# Binding the helix, loop and strand surface of an ABM domain

This site asks a binder to handle two kinds of chemistry at once. Nonpolar and aromatic side chains from the target's helices and strands offer surface to bury, while the surrounding charges and exposed backbone need either polar partners or water. The target is an ABM domain-containing protein from Actinomycetota, possibly one domain of a longer chain, and the binder is an 84-residue helical miniprotein.

Target sequence: MSVVKINALHVPVGQGAELEGRFAARARMVDGEPGFEGFTLLRPVKGDDRYFVMTIWASQESFDAWRTKTADHGPVIDGRKPVATGADLLEFEVVDLP

Starting binder: SRFLRTNLSREELSRITAQIAREDPESAKRLIFAALGNDPELREVARREARRVIDSYFAANGYRLSEEQFDEVLSNLFFFVLFN

The two are predicted to dock like this:
Amino acid sequence: MSVVKINALHVPVGQGAELEGRFAARARMVDGEPGFEGFTLLRPVKGDDRYFVMTIWASQESFDAWRTKTADHGPVIDGRKPVATGADLLEFEVVDLP
Amino acid sequence: SRFLRTNLSREELSRITAQIAREDPESAKRLIFAALGNDPELREVARREARRVIDSYFAANGYRLSEEQFDEVLSNLFFFVLFN
Repeated sequence: MSVVKINALHVPVGQGAELEGRFAARARMVDGEPGFEGFTLLRPVKGDDRYFVMTIWASQESFDAWRTKTADHGPVIDGRKPVATGADLLEFEVVDLP
Repeated sequence: SRFLRTNLSREELSRITAQIAREDPESAKRLIFAALGNDPELREVARREARRVIDSYFAANGYRLSEEQFDEVLSNLFFFVLFN
């Protein structure tokens, strides 16, 4: 069963372009991983004021394997402070509709 | 110890979690990745230190975390430092 992970980010007013630039540099880091199905960055327009970073995985197991492998390889240390001032992780299972 | 609340809102969890990663990004990155890795000895030591650090931030804001909430914060931090 496919799963969706959304990192919902509070981004300070005026900092959206900085956030978007950072994700442009990082959007490909998950490409080619087993079970990875896509990355989408959503800019708020109306109804919610947060940015959503959405990833789709073929299964929870593929996501878990990627997380462990990525953690084992270690972080990228670049000296930068995150742009966002709040983060919430939302996790979903994709319902297969007939 | 002092009286700490356990009725943590999603908004407060979100804000304090980001505070951890923003105040000392490099230490947060190293600790979180070690706590989630595949080496069982390193993971156990790092997870114990991660619990201590995360608890200190939440306690400074008046909160105590359950094991489930701690695991949630740890997972949230991983995404936050990786993608932010």

All structures and outcomes are computed rather than measured, with each effect drawn from a comparison of predicted interfaces. Every variant is built on, and judged against, the parent sequence, meaning the best design so far. Substitutions always refer to the binder.

## Helix 4 and its neighbors

For binding to the target, Ala18→Leu/Phe83→Tyr is predicted to be very harmful. In the parent sequence, Ala18 lies against target Thr85 and Gly86, and Phe83 nestles among target Phe23, Met29, Val30, Phe39 and Trp66. The variant has no reliable placement. Crowding at 18 or a buried hydroxyl at 83 could be responsible.

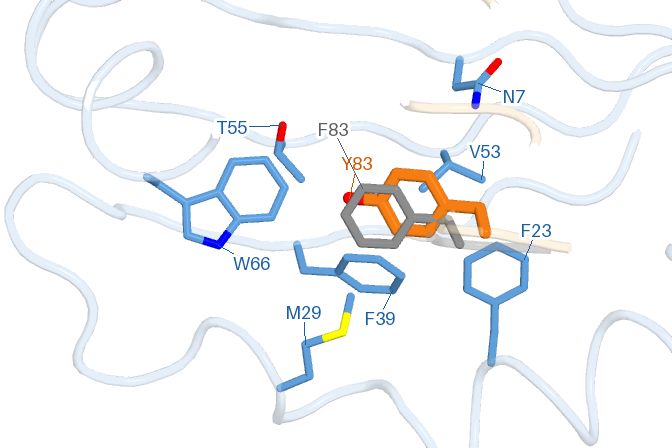
Phe83→Tyr near target Phe23, Met29, Phe39 and Trp66, with the old side chain gray, the new one orange and target residues blue. Here and below, any dashes link polar atoms that lie close in one sampled model; the text goes by what most predictions agree on, which may be fewer bonds.

The modeled complex suggests that Leu36→Thr/Asn38→Trp/Phe78→Gln greatly loosens binding. Leu36 only grazes the target, but Asn38 meets target Thr68 and Asp72, and Phe78 covers target Trp66, Arg67, Thr70 and Ala71. No dependable arrangement emerges; trading that ring for a polar amide is one plausible cause.

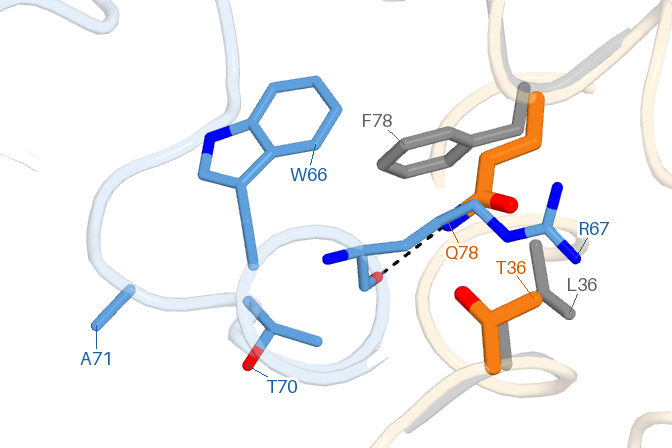
Phe78→Gln and Leu36→Thr beside target Trp66, Arg67, Thr70 and Ala71.

Variant Glu26→Tyr/Leu82→Ala/Asn84→Val has a predicted affinity similar to that of the parent sequence, which stays. Tyr26 still touches target Ile77, while Ala82 gives up most of leucine's contact with target Met29, Trp66 and Thr70. Val84 loses asparagine's hydrogen bonds but reaches target Phe23, so gains and losses may cancel.

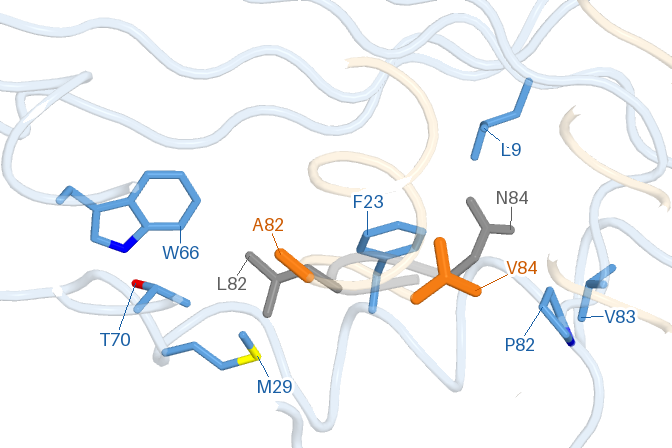
Asn84→Val and Leu82→Ala with target Phe23, Met29, Trp66 and Pro82.

## The polar rim and the binder's C-terminus

Arg10→Tyr/Lys29→Gly is likely a large setback. Tyr10 hydrogen-bonds to the backbone of target Leu89 but cannot keep arginine's salt bridge to target Asp88. Gly29 forfeits lysine's salt bridge to target Asp78, its hydrogen bond to Val76 and its packing against Ile77. Losing both charge pairs probably matters, and glycine may also destabilize helix 2.

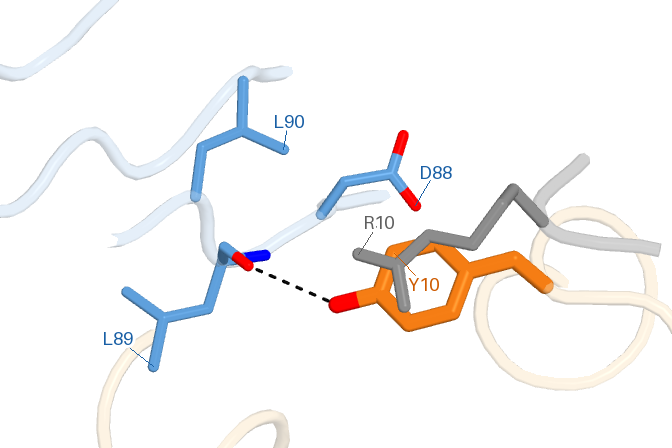
Arg10→Tyr beside target Asp88, Leu89 and Leu90.

Phe78→Tyr/Asn84→Leu is predicted to be strongly unfavorable. It adds a hydroxyl to the ring lying on target Trp66 and Arg67, and removes the amide that hydrogen-bonds to the backbone of target Ala84. The complex cannot be modeled with confidence, so blame stays unassigned, particularly as the earlier variant with nonpolar Val84 holds level.

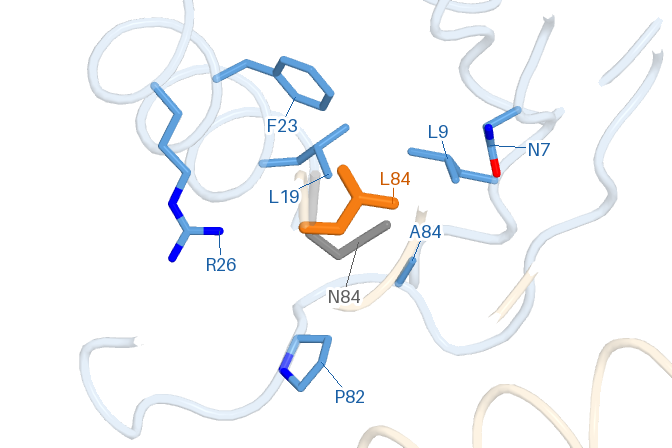
Asn84→Leu near target Leu9, Leu19, Phe23, Arg26 and Ala84.

If Leu36→Phe/Asn84→Gln is introduced, binding is expected to improve, and this variant becomes the parent sequence. Phe36 rests against target Arg67, where leucine made little contact with anything nearby; an aromatic face suits arginine's flat, charged group. Gln84 keeps the backbone hydrogen bond to target Arg26 and contact with Pro82, though it loses target Leu9 and Ala84. The two contributions cannot be separated.

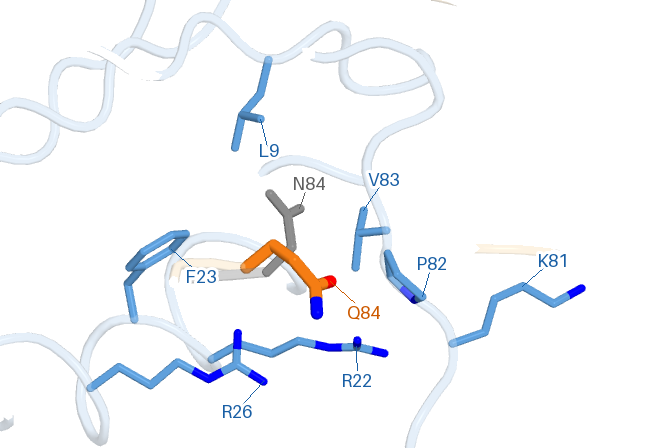
Asn84→Gln with target Leu9, Phe23, Arg26 and Pro82.

Arg22→Trp/Phe33→Tyr/Leu42→Lys is predicted to harm binding. Trp22 relieves a like-charge approach to target Lys81 and still hydrogen-bonds to the target's loop, but loses target Val83 and Thr85. Tyr33 shifts from target Ala71 and Ile77 toward Gly74, keeping Pro75. Position 42 has no lasting target contact with either side chain.

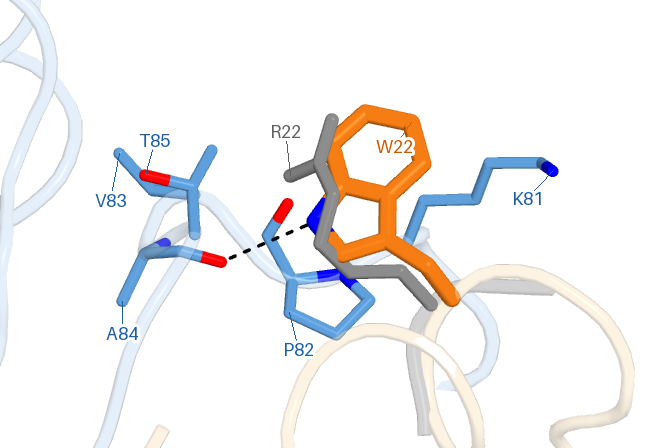
Arg22→Trp along target Lys81, Pro82, Val83, Ala84 and Thr85.

The modeled complex suggests that Arg2→Leu/Leu31→Arg/Gly37→Met loosens binding sharply. Positions 2 and 31 make no stable target contact, and Met37, like glycine, only brushes target Thr68, Ala71 and Asp72. These contacts do not explain the result. Arg31 might disturb the binder's own fold, which would fit Phe78 slipping off target Trp66 and Phe83 off target Met29.

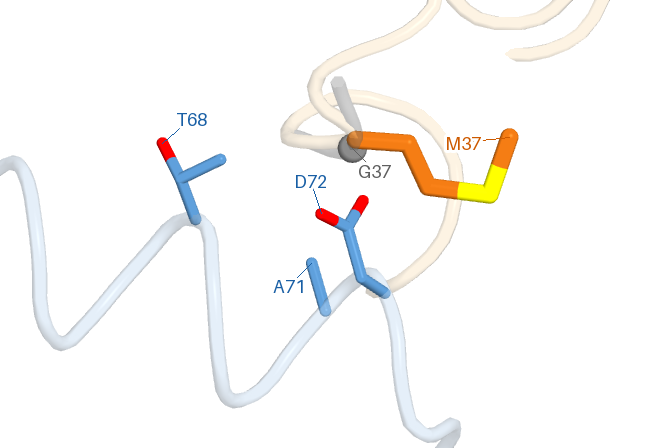
Gly37→Met near target Thr68, Ala71 and Asp72.

## The aromatic face and adjoining helices

Variant Ala18→Arg/Phe78→Leu/Phe80→His has a far lower predicted affinity, with no trustworthy bound structure. Phe80 ordinarily sits among target Leu9, Pro82, Ala84 and Ala87, a nonpolar setting that probably suits histidine poorly. Leu78 offers less flat surface than phenylalanine, and Arg18 again puts bulk where alanine fits closely.

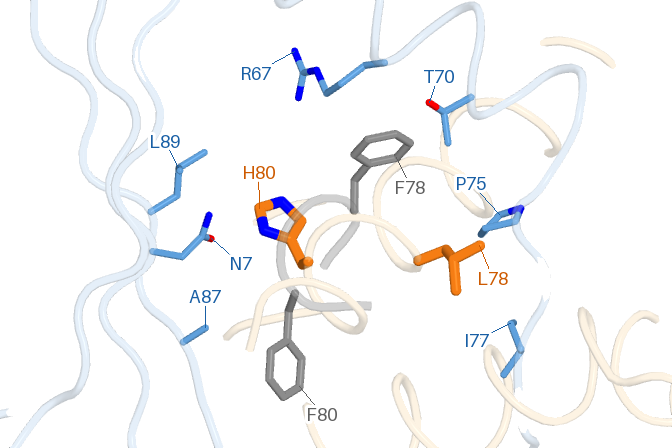
Phe80→His and Phe78→Leu with target Asn7, Arg67, Thr70, Ala87 and Leu89.

Arg15→Asp/Ala21→Met/Phe80→Tyr is likely a setback. Positions 15 and 21 lose their already faint contacts. Tyr80 gains a hydrogen bond to the backbone of target Ala84 but leaves target Leu9. Binder Ser14 and Ala18 also lose contacts along target Thr85 to Ala87, suggesting that helix 1 sits less snugly.

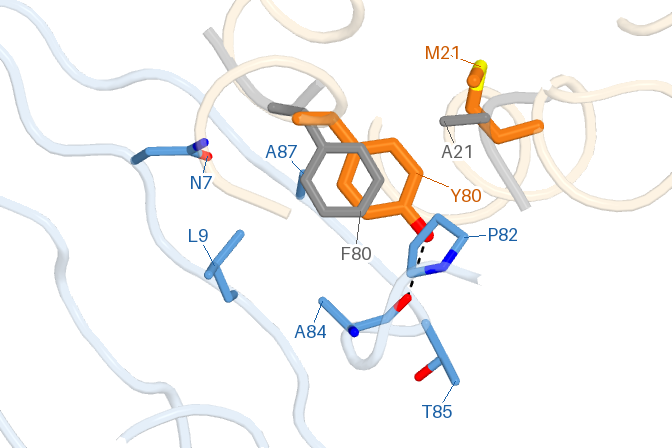
Phe80→Tyr and Ala21→Met near target Leu9, Pro82, Ala84 and Ala87.

Arg15→Met/Phe78→Ile is predicted to be highly unfavorable. Met15 skims target Thr85 and Gly86 just as arginine does, whereas Ile78 keeps only target Arg67, losing Trp66 and Thr70. Position 78 is therefore the likelier cause, and hydrophobicity alone seems insufficient there.

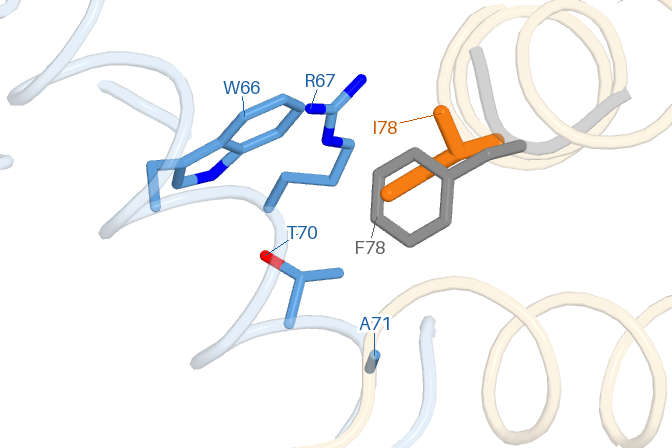
Phe78→Ile against target Trp66, Arg67, Thr70 and Ala71.

If Phe33→Tyr/Ser75→Asp/Asn76→Gly is introduced, binding is expected to strengthen, and all three substitutions carry forward. Tyr33 leaves target Ile77 and spans Thr70, Ala71, Gly74 and Pro75. Asp75 turns serine's marginal contact with target Arg67 into a salt bridge, despite the nearby target Glu91. Gly76 surrenders asparagine's hydrogen bond to target Ala87 and most of its packing. The salt bridge is an attractive explanation, but it is not isolated, and Tyr33 also appears in an earlier losing variant.

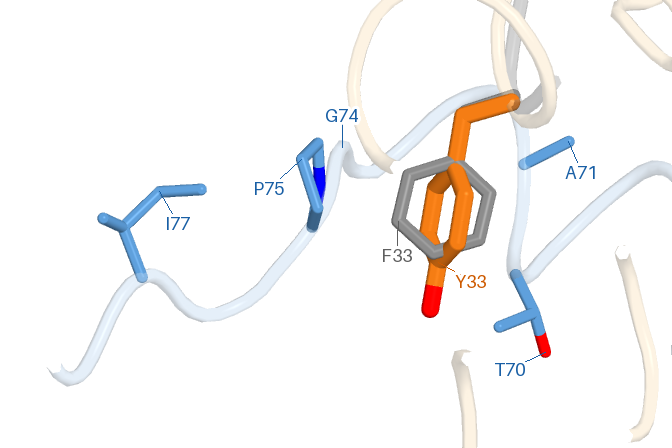
Phe33→Tyr over target Thr70, Ala71, Gly74, Pro75 and Ile77.

For binding to the target, Gly37→Lys/Phe79→Met is predicted to be beneficial, and it becomes the parent sequence. Where glycine hardly makes contact, Lys37 hydrogen-bonds to the backbone of target Ala71 and Asp72, at a helix end whose exposed carbonyls suit a positive charge. Met79 keeps target Leu89 and exchanges Lys5 and Asn7 for Phe63 and Trp66, plausibly better neighbors for a flexible nonpolar chain.

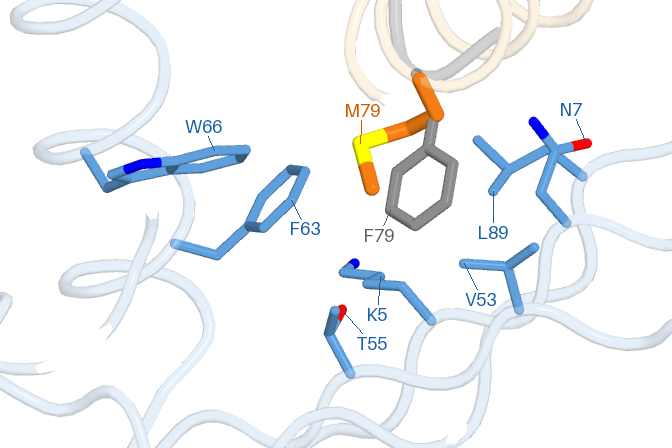
Phe79→Met among target Lys5, Asn7, Phe63, Trp66 and Leu89.

## The flanking loop and helix end

The modeled complex suggests that Arg22→Phe/Glu26→Ser/Phe80→Val loosens binding. Phe22 stays against target Lys81 and Pro82 but cannot supply arginine's hydrogen bonds to the backbone of Pro82 and Val83. Ser26 scarcely reaches target Ile77, and Val80 appears too short to fill the space that phenylalanine occupies.

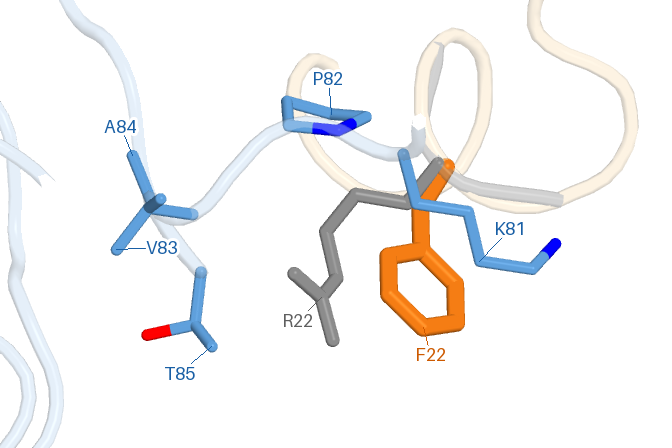
Arg22→Phe along target Lys81, Pro82, Val83 and Thr85.

Variant Arg10→Lys/Lys37→Glu has a much lower predicted affinity. Lys10 keeps the positive charge yet loses the salt bridge to target Asp88. Glu37 loses lysine's hydrogen bonds and brings a negative charge close to target Asp72. Either could be costly, and the result is consistent with both sites needing a cation of the right reach.

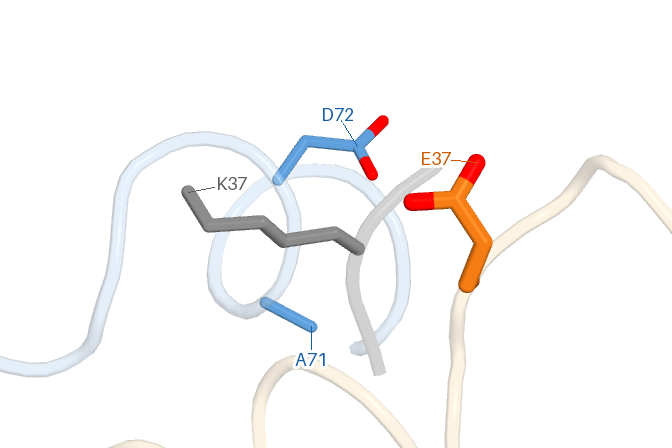
Lys37→Glu beside target Ala71 and Asp72.

Tyr33→Ser/Phe78→Ser is likely a major setback. Ser33 retains only target Ala71, and Ser78 replaces broad packing on target Trp66, Arg67 and Thr70 with a hydrogen bond to Arg67. Binder Lys37 also loses its hold on the helix end. Small polar groups apparently cannot stand in for this pair of rings.

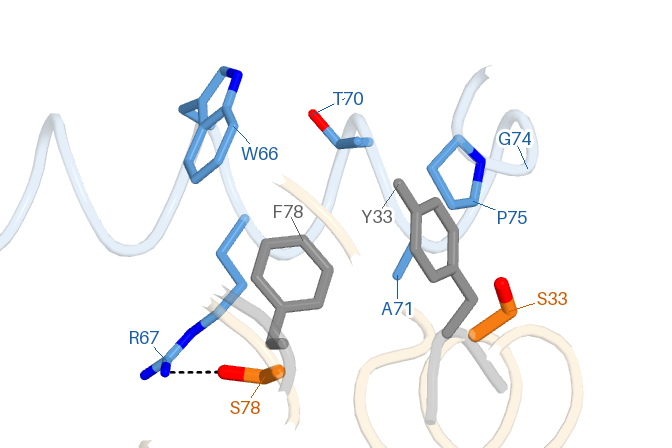
Tyr33→Ser and Phe78→Ser with target Trp66, Arg67, Thr70, Ala71 and Pro75.

## What this target wants from a binder

The best design carries Phe33→Tyr/Leu36→Phe/Gly37→Lys/Ser75→Asp/Asn76→Gly/Phe79→Met/Asn84→Gln. It is predicted to bind far better than the starting binder, with a confidently modeled interface.

Final binder: SRFLRTNLSREELSRITAQIAREDPESAKRLIYAAFKNDPELREVARREARRVIDSYFAANGYRLSEEQFDEVLDGLFMFVLFQ

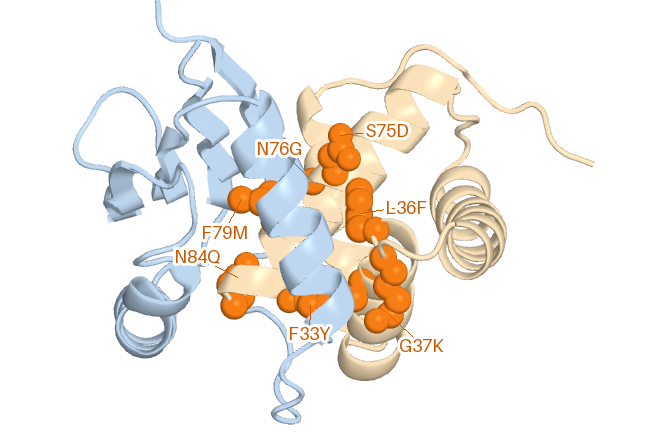
The whole final complex, with the target pale blue, the binder pale orange and side chains that differ from the start as orange spheres.

The predictions favor a nonpolar face on binder helix 4: Phe78 over target Trp66 and Arg67, Met79 against target Phe63 and Trp66, Phe80 by target Leu9, and Phe83 among target Phe23, Met29 and Phe39. Rings at binder positions 33 and 36 extend that coverage, and small Ala18 lets helix 1 lie close.

Around this core, they favor binder Arg10 opposite target Asp88, Lys29 opposite target Asp78, and Asp75 opposite target Arg67, with binder Arg22, Lys37 and Gln84 hydrogen-bonding to target backbone.

They disfavor replacing Phe78 or Phe80, adding a hydroxyl at 83 or bulk at 18, removing the charge pairs, and placing an acid at 37. Because every variant combines substitutions, these preferences are inferences, best supported at position 78, where all five variants that replace the phenylalanine fare far worse.